How does a protein grip a surface where greasy and polar groups sit side by side? This site on a bacterial MmcQ/YjbR family DNA-binding protein posed that problem. Its strands and loops mixed leucine, valine and tyrosines with histidines, glutamines and an arginine, so a binder had to cover hydrocarbon without stranding groups that need hydrogen bonds.

The target sequence: MKYGQDPRLSQLTEICLALPEAVRCDQGQHAAFTVRKKNFAYFLNDHHGDGIVSVCAKALPGENSALIAAHPQKFYLPAYVGPRGWVGLRLDRGKIDWNEVRDLITASYLQVAPKRLAAQVEEGLG

The binder was a nanobody, numbered here sequentially along its chain, and it began as: DVQLVESGGGLVQPGGSLRLSCAASGFTFGINEMGWFRQAPGKEREFIGSIIWGGGKTFYAVSEKGRFTISRDNSKNTLYLQMNSLRPEDTAVYYCAANLGMEPILYGYWGQGTLVTVSS

Predicted structure:
């Protein structure tokens, strides 16, 4: 499948699946990443025909709007989850800062995962 | 809760056509998007396409462009999948699913499926 060969999805998958009990679930050209059946990230590719390739993750309260206002060429409000504090980071504009992606994903995971798994991630960061 | 029932599956010859239906019942006013999926024996479930319930705009997986058409009838709360130029590799159980707007690409409600067999 040509969707599974996108290097952006491959790199995002490596980041997401390094987190405890993370699972990737594909739907067409998109993927969801879950921990204990709760989503902490999405890879979206032309979702609803929008022409955007992105990673979506849950920001800290109020931070999605701040990120979008500060960097509107890079961040956007994703459908469905945007009103609930999620932010989309475009992967289709210039060079991708994978450290920024990793930071966004880790912050989202820590908000979503059960406390025991979140603690494991915090310990591993040390 | 929302209940979804697929119908219209069956045996069809290669090159033939089939229209699948999905009747939605229960608390359907919350449905934001509906989709069609299929699962062939031994394979992962595959997204076919979806329709935004309110506006009727459709989206299709790239591999399915041109042969399948999704539509709906609001008066009957029914989703349709028109399949043309069917091939043996289209043999699968076809599922409809509903997204109540909680997450992109995630469908919380599923039908039981209807079998489509494409064989000479």
């Amino acid at each position: 499948m040509k969707y599974g060969q996108d290097p952006r999805l491959s790199q995002l998958t490596e980041i997401c699946l390094a987190l405890p009990e993370a699972v990737r679930c594909d739907q067409g050209q998109h993927a969801a990443f879950t921990v204990r059946k709760k989503n902490f990230a999405y890879f979206l590719n032309d979702h609803h025909g929008d022409g955007i390739v992105s990673v979506c993750a849950k920001a800290l309260p109020g931070e999605n709007s701040a990120l979008i206002a500060a960097h509107p060429q890079k961040f956007y409000l994703p459908a469905y989850v945007g009103p609930r504090g999620w932010v989309g980071l475009r992967l289709d504009r210039g060079k991708i800062d994978w450290n920024e992606v990793r930071d966004l994903i880790t912050a989202s995971y820590l908000q979503v995962a059960p406390k025991r798994l979140a603690a494991q991630v915090e310990e591993g960061l040390g | 809760d929302v209940q979804l029932v697929e119908s219209g599956g069956g045996l069809v010859q290669p090159g033939g056509s089939l229209r699948l239906s999905c009747a939605a019942s229960g608390f359907t006013f919350g449905i934001n998007e509906m989709g069609w999926f299929r699962q062939a024996p031994g394979k992962e479930r595959e997204f076919i396409g979806s329709i935004i319930w309110g506006g009727g705009k459709t989206f299709y997986a790239v591999s399915e462009k041109g042969r399948f058409t999704i539509s709906r009838d609001n008066s009957k709360n029914t989703l349709y999948l028109q399949m043309n130029s069917l091939r043996p590799e289209d043999t699968a159980v076809y599922y409809c699913a509903a997204n109540l707007g909680m997450e992109p690409i995630l469908y919380g409600y599923w039908g039981q499926g209807t079998l489509v067999t494409v064989s000479s």

All structures and binding outcomes here were predicted by computer, and none came from an assay. In each round, a script made one or more swaps in the reference, the best design up to that point.

Round 1 tried F59S+M102Q. In the binder's CDR2 loop, F59 rested against target H48, while in CDR3 the backbone of M102 hydrogen-bonded to target R84. The variant ranked worse and could not be placed reliably on the target. Losing the aromatic contact may have hurt, though the two swaps were not separated.

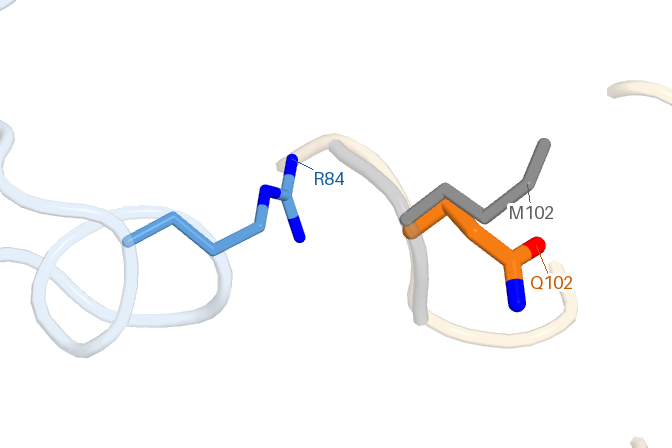
M102Q near target R84, with the old side chain in gray, the new one in orange and target residues in blue. In every panel, a dashed line is a polar contact in that particular model; the text follows the consensus of the predictions, so the two can differ.

Round 2 made P104G+L106Q in CDR3, where P104 lay against target Y42 and L106 only grazed target N39. This design came out far behind in the prediction, with no dependable binding geometry. Both swaps reduced the loop's nonpolar surface, a possible cause.

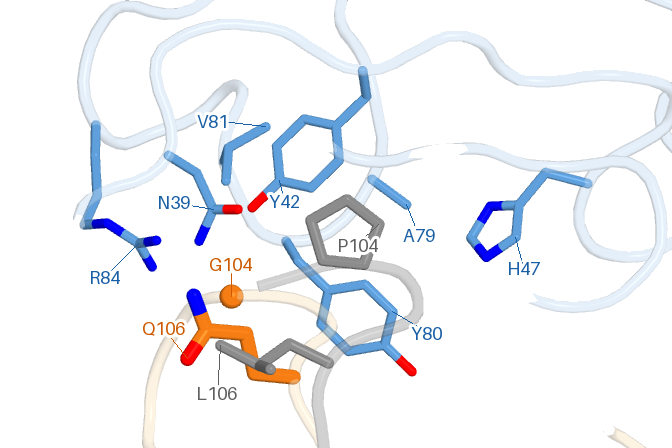
P104G+L106Q in an overlay, with target N39, Y42 and V81.

In round 3, E103Q replaced a CDR3 glutamate that touched target Y42 and hydrogen-bonded to it and to target N39. The modelled interaction got stronger, and this became the reference. Glutamine kept both hydrogen bonds, and binder P104 gained contact with target L44. A neutral amide was probably easier to shield from water than a charged carboxylate.

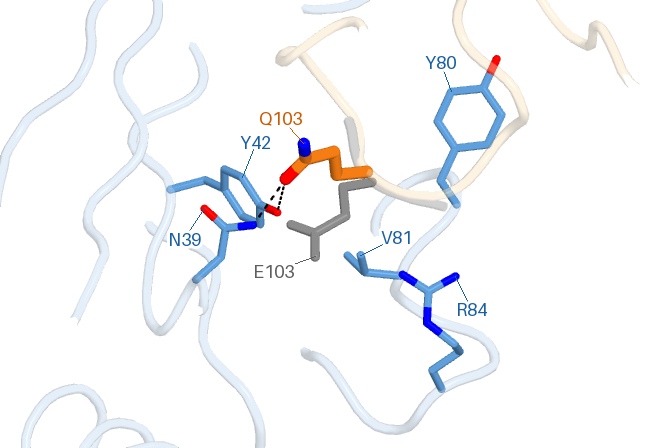
E103Q beside target N39 and Y42.

Round 4 combined T28I+M102G. T28, in CDR1, had no lasting contact with the target, and M102 bonded through its backbone to target R84. The pair was predicted to diminish binding. Yet I28 found no steady partner either, and G102 kept the backbone bond, so the contacts did not explain the drop.

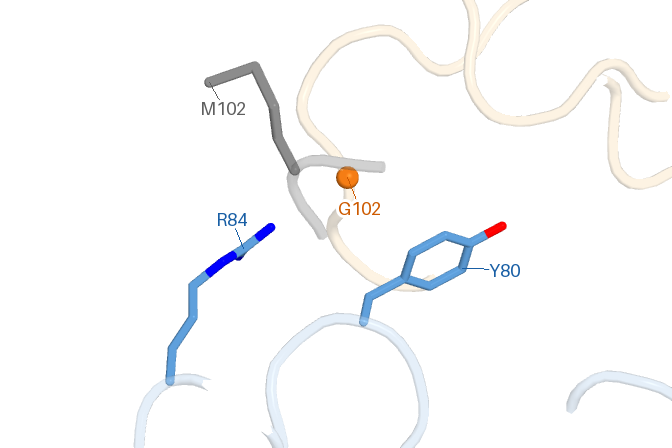
M102G with target Y80 and R84.

Round 5 tried M102G+P104S. Alongside M102's bond to target R84, P104 touched target Y42, L44 and V81 and made a backbone hydrogen bond to target H47. The modelled interface improved greatly, and both swaps joined E103Q in the reference.

The nanobody shifted. G102 kept its backbone bond, S104 hydrogen-bonded to target Y42, and binder I105 gained a backbone bond to that tyrosine plus contacts with target L44 and C56. In exchange, I105 left target Q27 and binder Q103 lost its hydrogen bonds. Replacing proline, perhaps helped by the flexible glycine, may have let the loop settle more snugly.

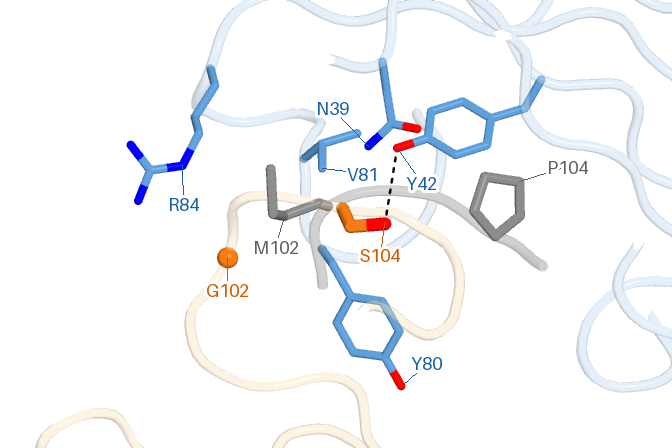
M102G+P104S in an overlay, with target Y42, V81 and R84.

Round 6 introduced positive charges with E33R+L106K. E33, in CDR1, hydrogen-bonded to target H48 and Y80, and L106 now nestled among target Q27, H30, Y42 and L44. The result ranked far worse. The nanobody docked differently, with R33 forming a salt bridge to target E122 and K106 touching target L125. Presumably the original site accommodated one or both charges poorly.

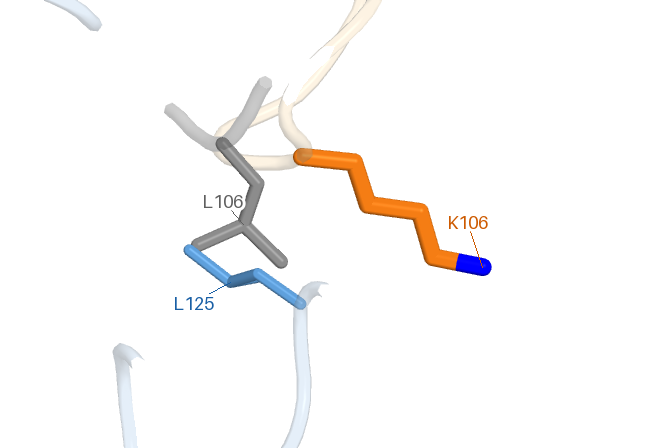
L106K in an overlay, with target L125.

Round 7 changed only that leucine, with L106S, at its seat against target Q27, H30, Y42 and L44. The modelled interface deteriorated sharply, leaving no convincing arrangement of the two proteins. Serine was probably too small and polar to cover the patch.

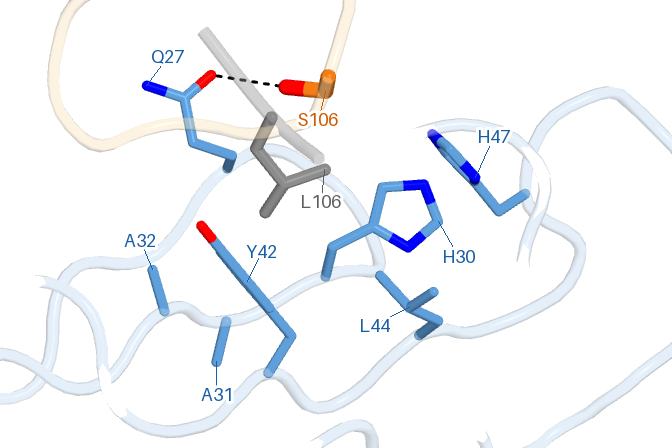
L106S amid target Q27, H30, Y42 and L44.

In round 8, E33F+L106A replaced the glutamate bonded to target H48 and Y80 and the leucine lying on target Y42 and L44. The variant fell far behind in the prediction, and its placement was uncertain. Phenylalanine could not supply glutamate's hydrogen bonds, and alanine lacked leucine's reach, so either may have been responsible.

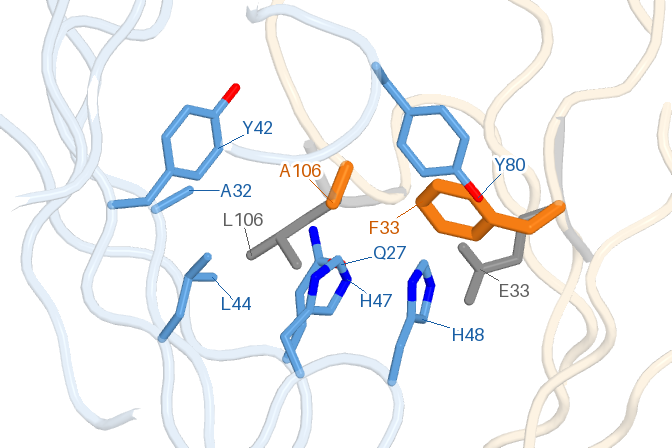
E33F+L106A in an overlay, with target Y42, L44, H48 and Y80.

Round 9 brought Q103Y+L106V. Q103 by then only brushed target N39, Y42, V81 and R84, whereas L106 pressed on target Q27, H30, Y42 and L44. The modelled interaction got weaker. Y103 leaned on target R84, but V106 lost target L44 while keeping its other partners. Valine may have been a little too short.

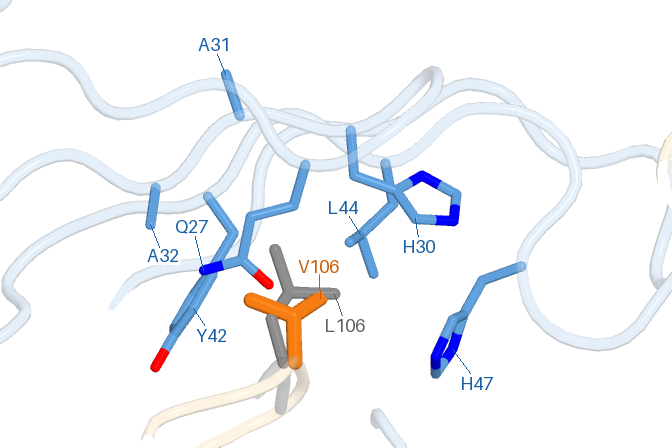
L106V with target Q27, H30, Y42 and L44.

Round 10 tested F59N, exchanging the ring that lay against target H48 for a small amide. It ranked worse. N59 held no steady contact with the target, suggesting that the ring's broad face contributed to the interface.

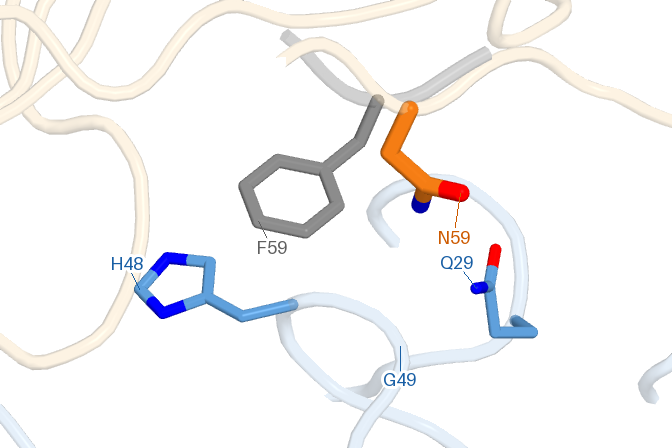
F59N near target Q29, H48 and G49.

Round 11 made S104D+I105P. S104 and the backbone of I105 both hydrogen-bonded to target Y42, and the isoleucine side chain sat among target Y42, L44, C56, P78 and V81. These swaps were predicted to diminish binding greatly. D104 still bonded to the tyrosine, but the nanobody shifted and P105 merely grazed target Q27. Binder N32 and E33 lost target Y80, with E33 bonding instead to target H30 and the H48 backbone. Proline's constrained ring and missing backbone NH may have unseated the loop.

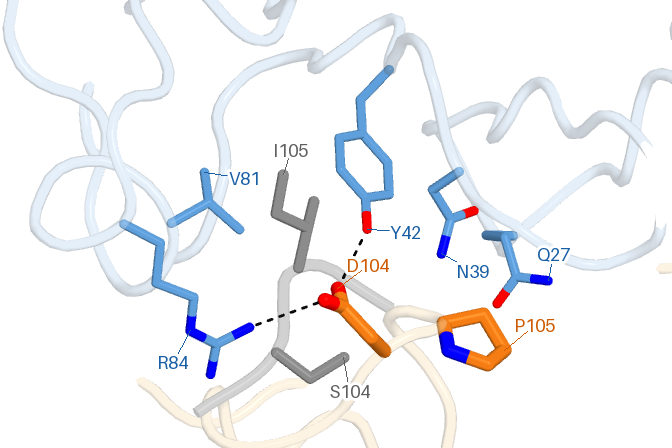
S104D+I105P in an overlay, with target Q27 and Y42.

In round 12, Y107Q replaced a CDR3 tyrosine that rested on target Q27 and bonded to it through the backbone. The design ranked far worse, and no trustworthy complex emerged. Since glutamine offered the same backbone groups, the ring probably mattered.

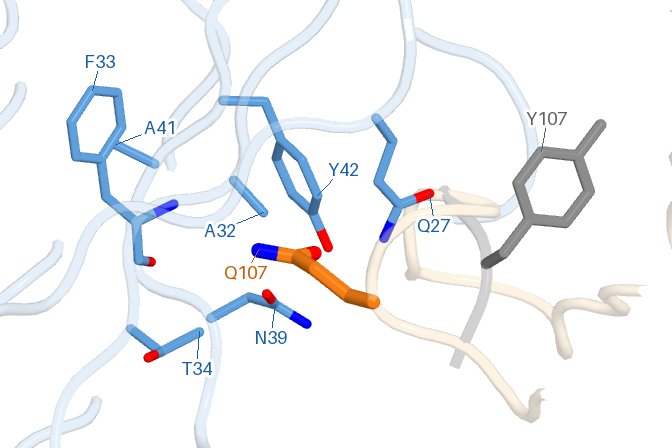
Y107Q in an overlay, with target Q27, A32 and T34.

Round 13 tried G102I+S104K, enlarging the residues hydrogen-bonded to target R84 and Y42, respectively. The modelled interaction became much weaker. Both bonds vanished as the nanobody shifted: I102 skimmed target Y80, K104 had no stable partner, and CDR1 rearranged its contacts. The added bulk or positive charge may have fitted this stretch poorly.

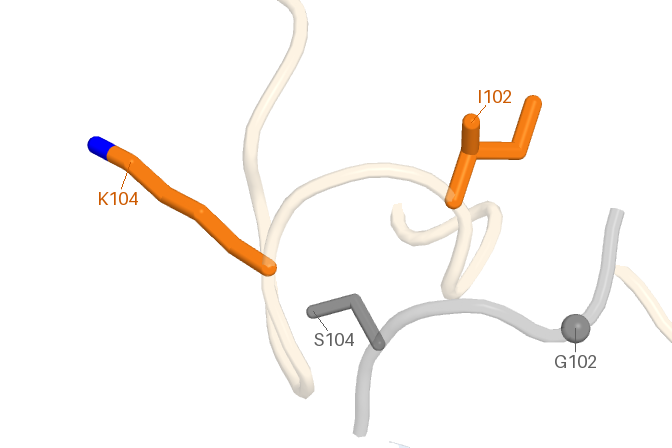
An overlay of G102I+S104K on the binder.

Round 14 used I105F to put a ring where isoleucine met target Y42, L44, C56, P78 and V81. It came out far behind in the prediction, without a well-defined position on the target. Phenylalanine is hydrophobic too, so size or shape was the likely obstacle.

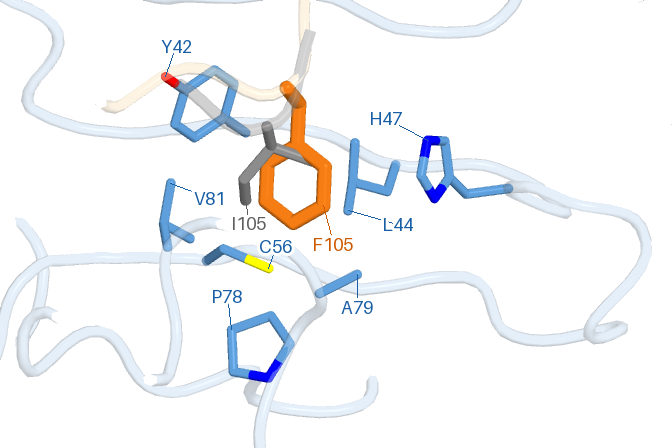
I105F among target Y42, L44, C56, P78 and V81.

Round 15 returned to the tyrosine resting on target Q27, with Y107N. The modelled interface deteriorated severely. N107 still touched that glutamine, but without the backbone bond and in a different docking arrangement. This again suggested that an amide could not stand in for the ring.

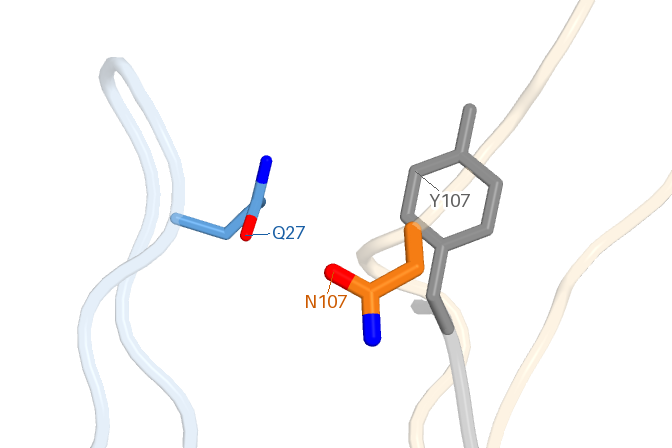
Y107N beside target Q27.

Round 16 paired G102E+I105L, changing the glycine bonded to target R84 and the isoleucine in the hollow around target L44 and V81. Predicted binding was essentially unchanged, and the reference stayed. E102 lost the bond and only brushed the target. L105 kept the backbone bond to target Y42 and all of isoleucine's neighbors except target P78, so a similar aliphatic side chain seemed acceptable.

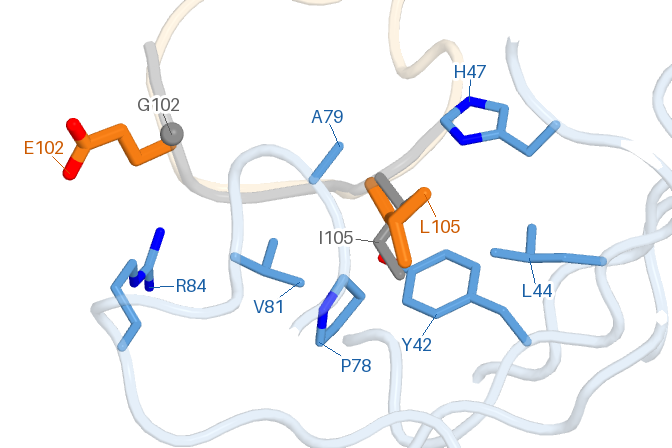
G102E+I105L with target Y42, L44, V81 and R84.

In round 17, I105N placed an amide where isoleucine touched target Y42, L44, C56, P78 and V81. The variant ranked far worse and could not be docked with confidence. Burying asparagine in these mostly nonpolar surroundings would probably cost hydrogen bonds to water with little in return.

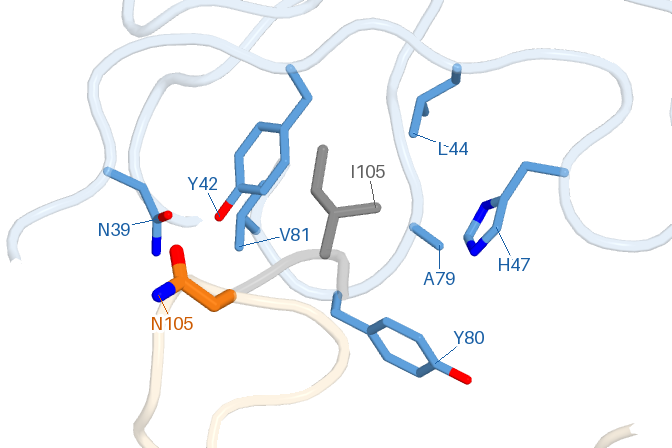
I105N in an overlay, with target Y42, L44 and V81.

Round 18 made E33Y+S104Y, replacing the hydrogen-bond partner of target H48 and Y80 and that of target Y42. The modelled interaction weakened drastically, with no clear binding mode. Tyrosine can form hydrogen bonds, but its bulk may have prevented the required geometry at either position.

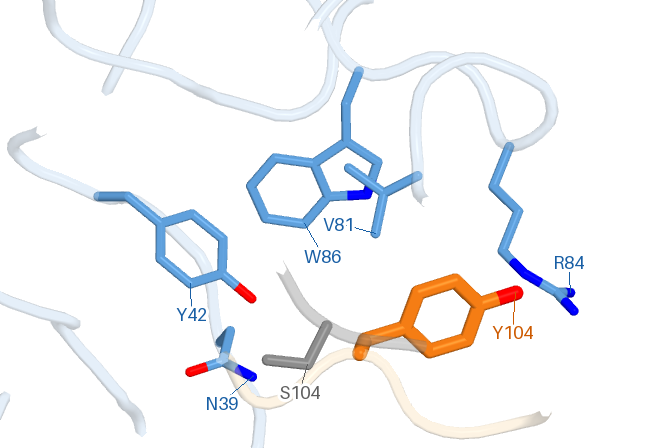
S104Y in an overlay, with target N39, Y42 and R84.

The best design overall was the reference from round 5, carrying M102G+E103Q+P104S. It ranked far better than the start, and its interface was predicted with confidence.

Its sequence: DVQLVESGGGLVQPGGSLRLSCAASGFTFGINEMGWFRQAPGKEREFIGSIIWGGGKTFYAVSEKGRFTISRDNSKNTLYLQMNSLRPEDTAVYYCAANLGGQSILYGYWGQGTLVTVSS

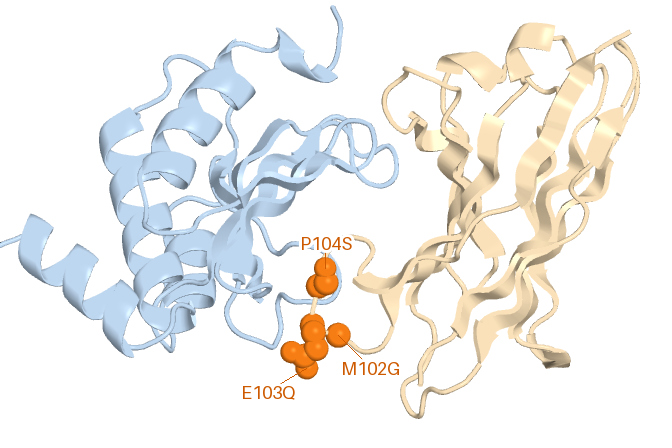
The whole final complex, with the target in pale blue, the binder in pale orange and side chains that differ from the start as orange spheres.

The predictions favored a binder centered on CDR3 positions 105 to 107. Binder position 105 needed a medium aliphatic side chain, isoleucine or apparently leucine, in the hollow lined by target Y42, L44, C56 and V81. Leucine at 106 spanned target Q27, H30, Y42 and L44, and tyrosine at 107 covered target Q27, as did framework residues F37 and W110. Just upstream, neutral glutamine was preferred to glutamate at 103, and glycine at 102 worked together with a small, hydrogen-bonding serine at 104, although the glycine did not appear essential.

Outside CDR3, the favored design kept E33 bonded to target H48 and Y80, and aromatic F59 against that histidine. The clearest things to avoid, each isolated by a single swap, were phenylalanine or asparagine at binder position 105, serine at 106, and amides in place of the rings at 59 and 107. Proline at 105, charged or bulky residues at 104 and replacements for E33 also fared badly in the predictions, but only ever appeared alongside another swap, so their individual costs remained uncertain.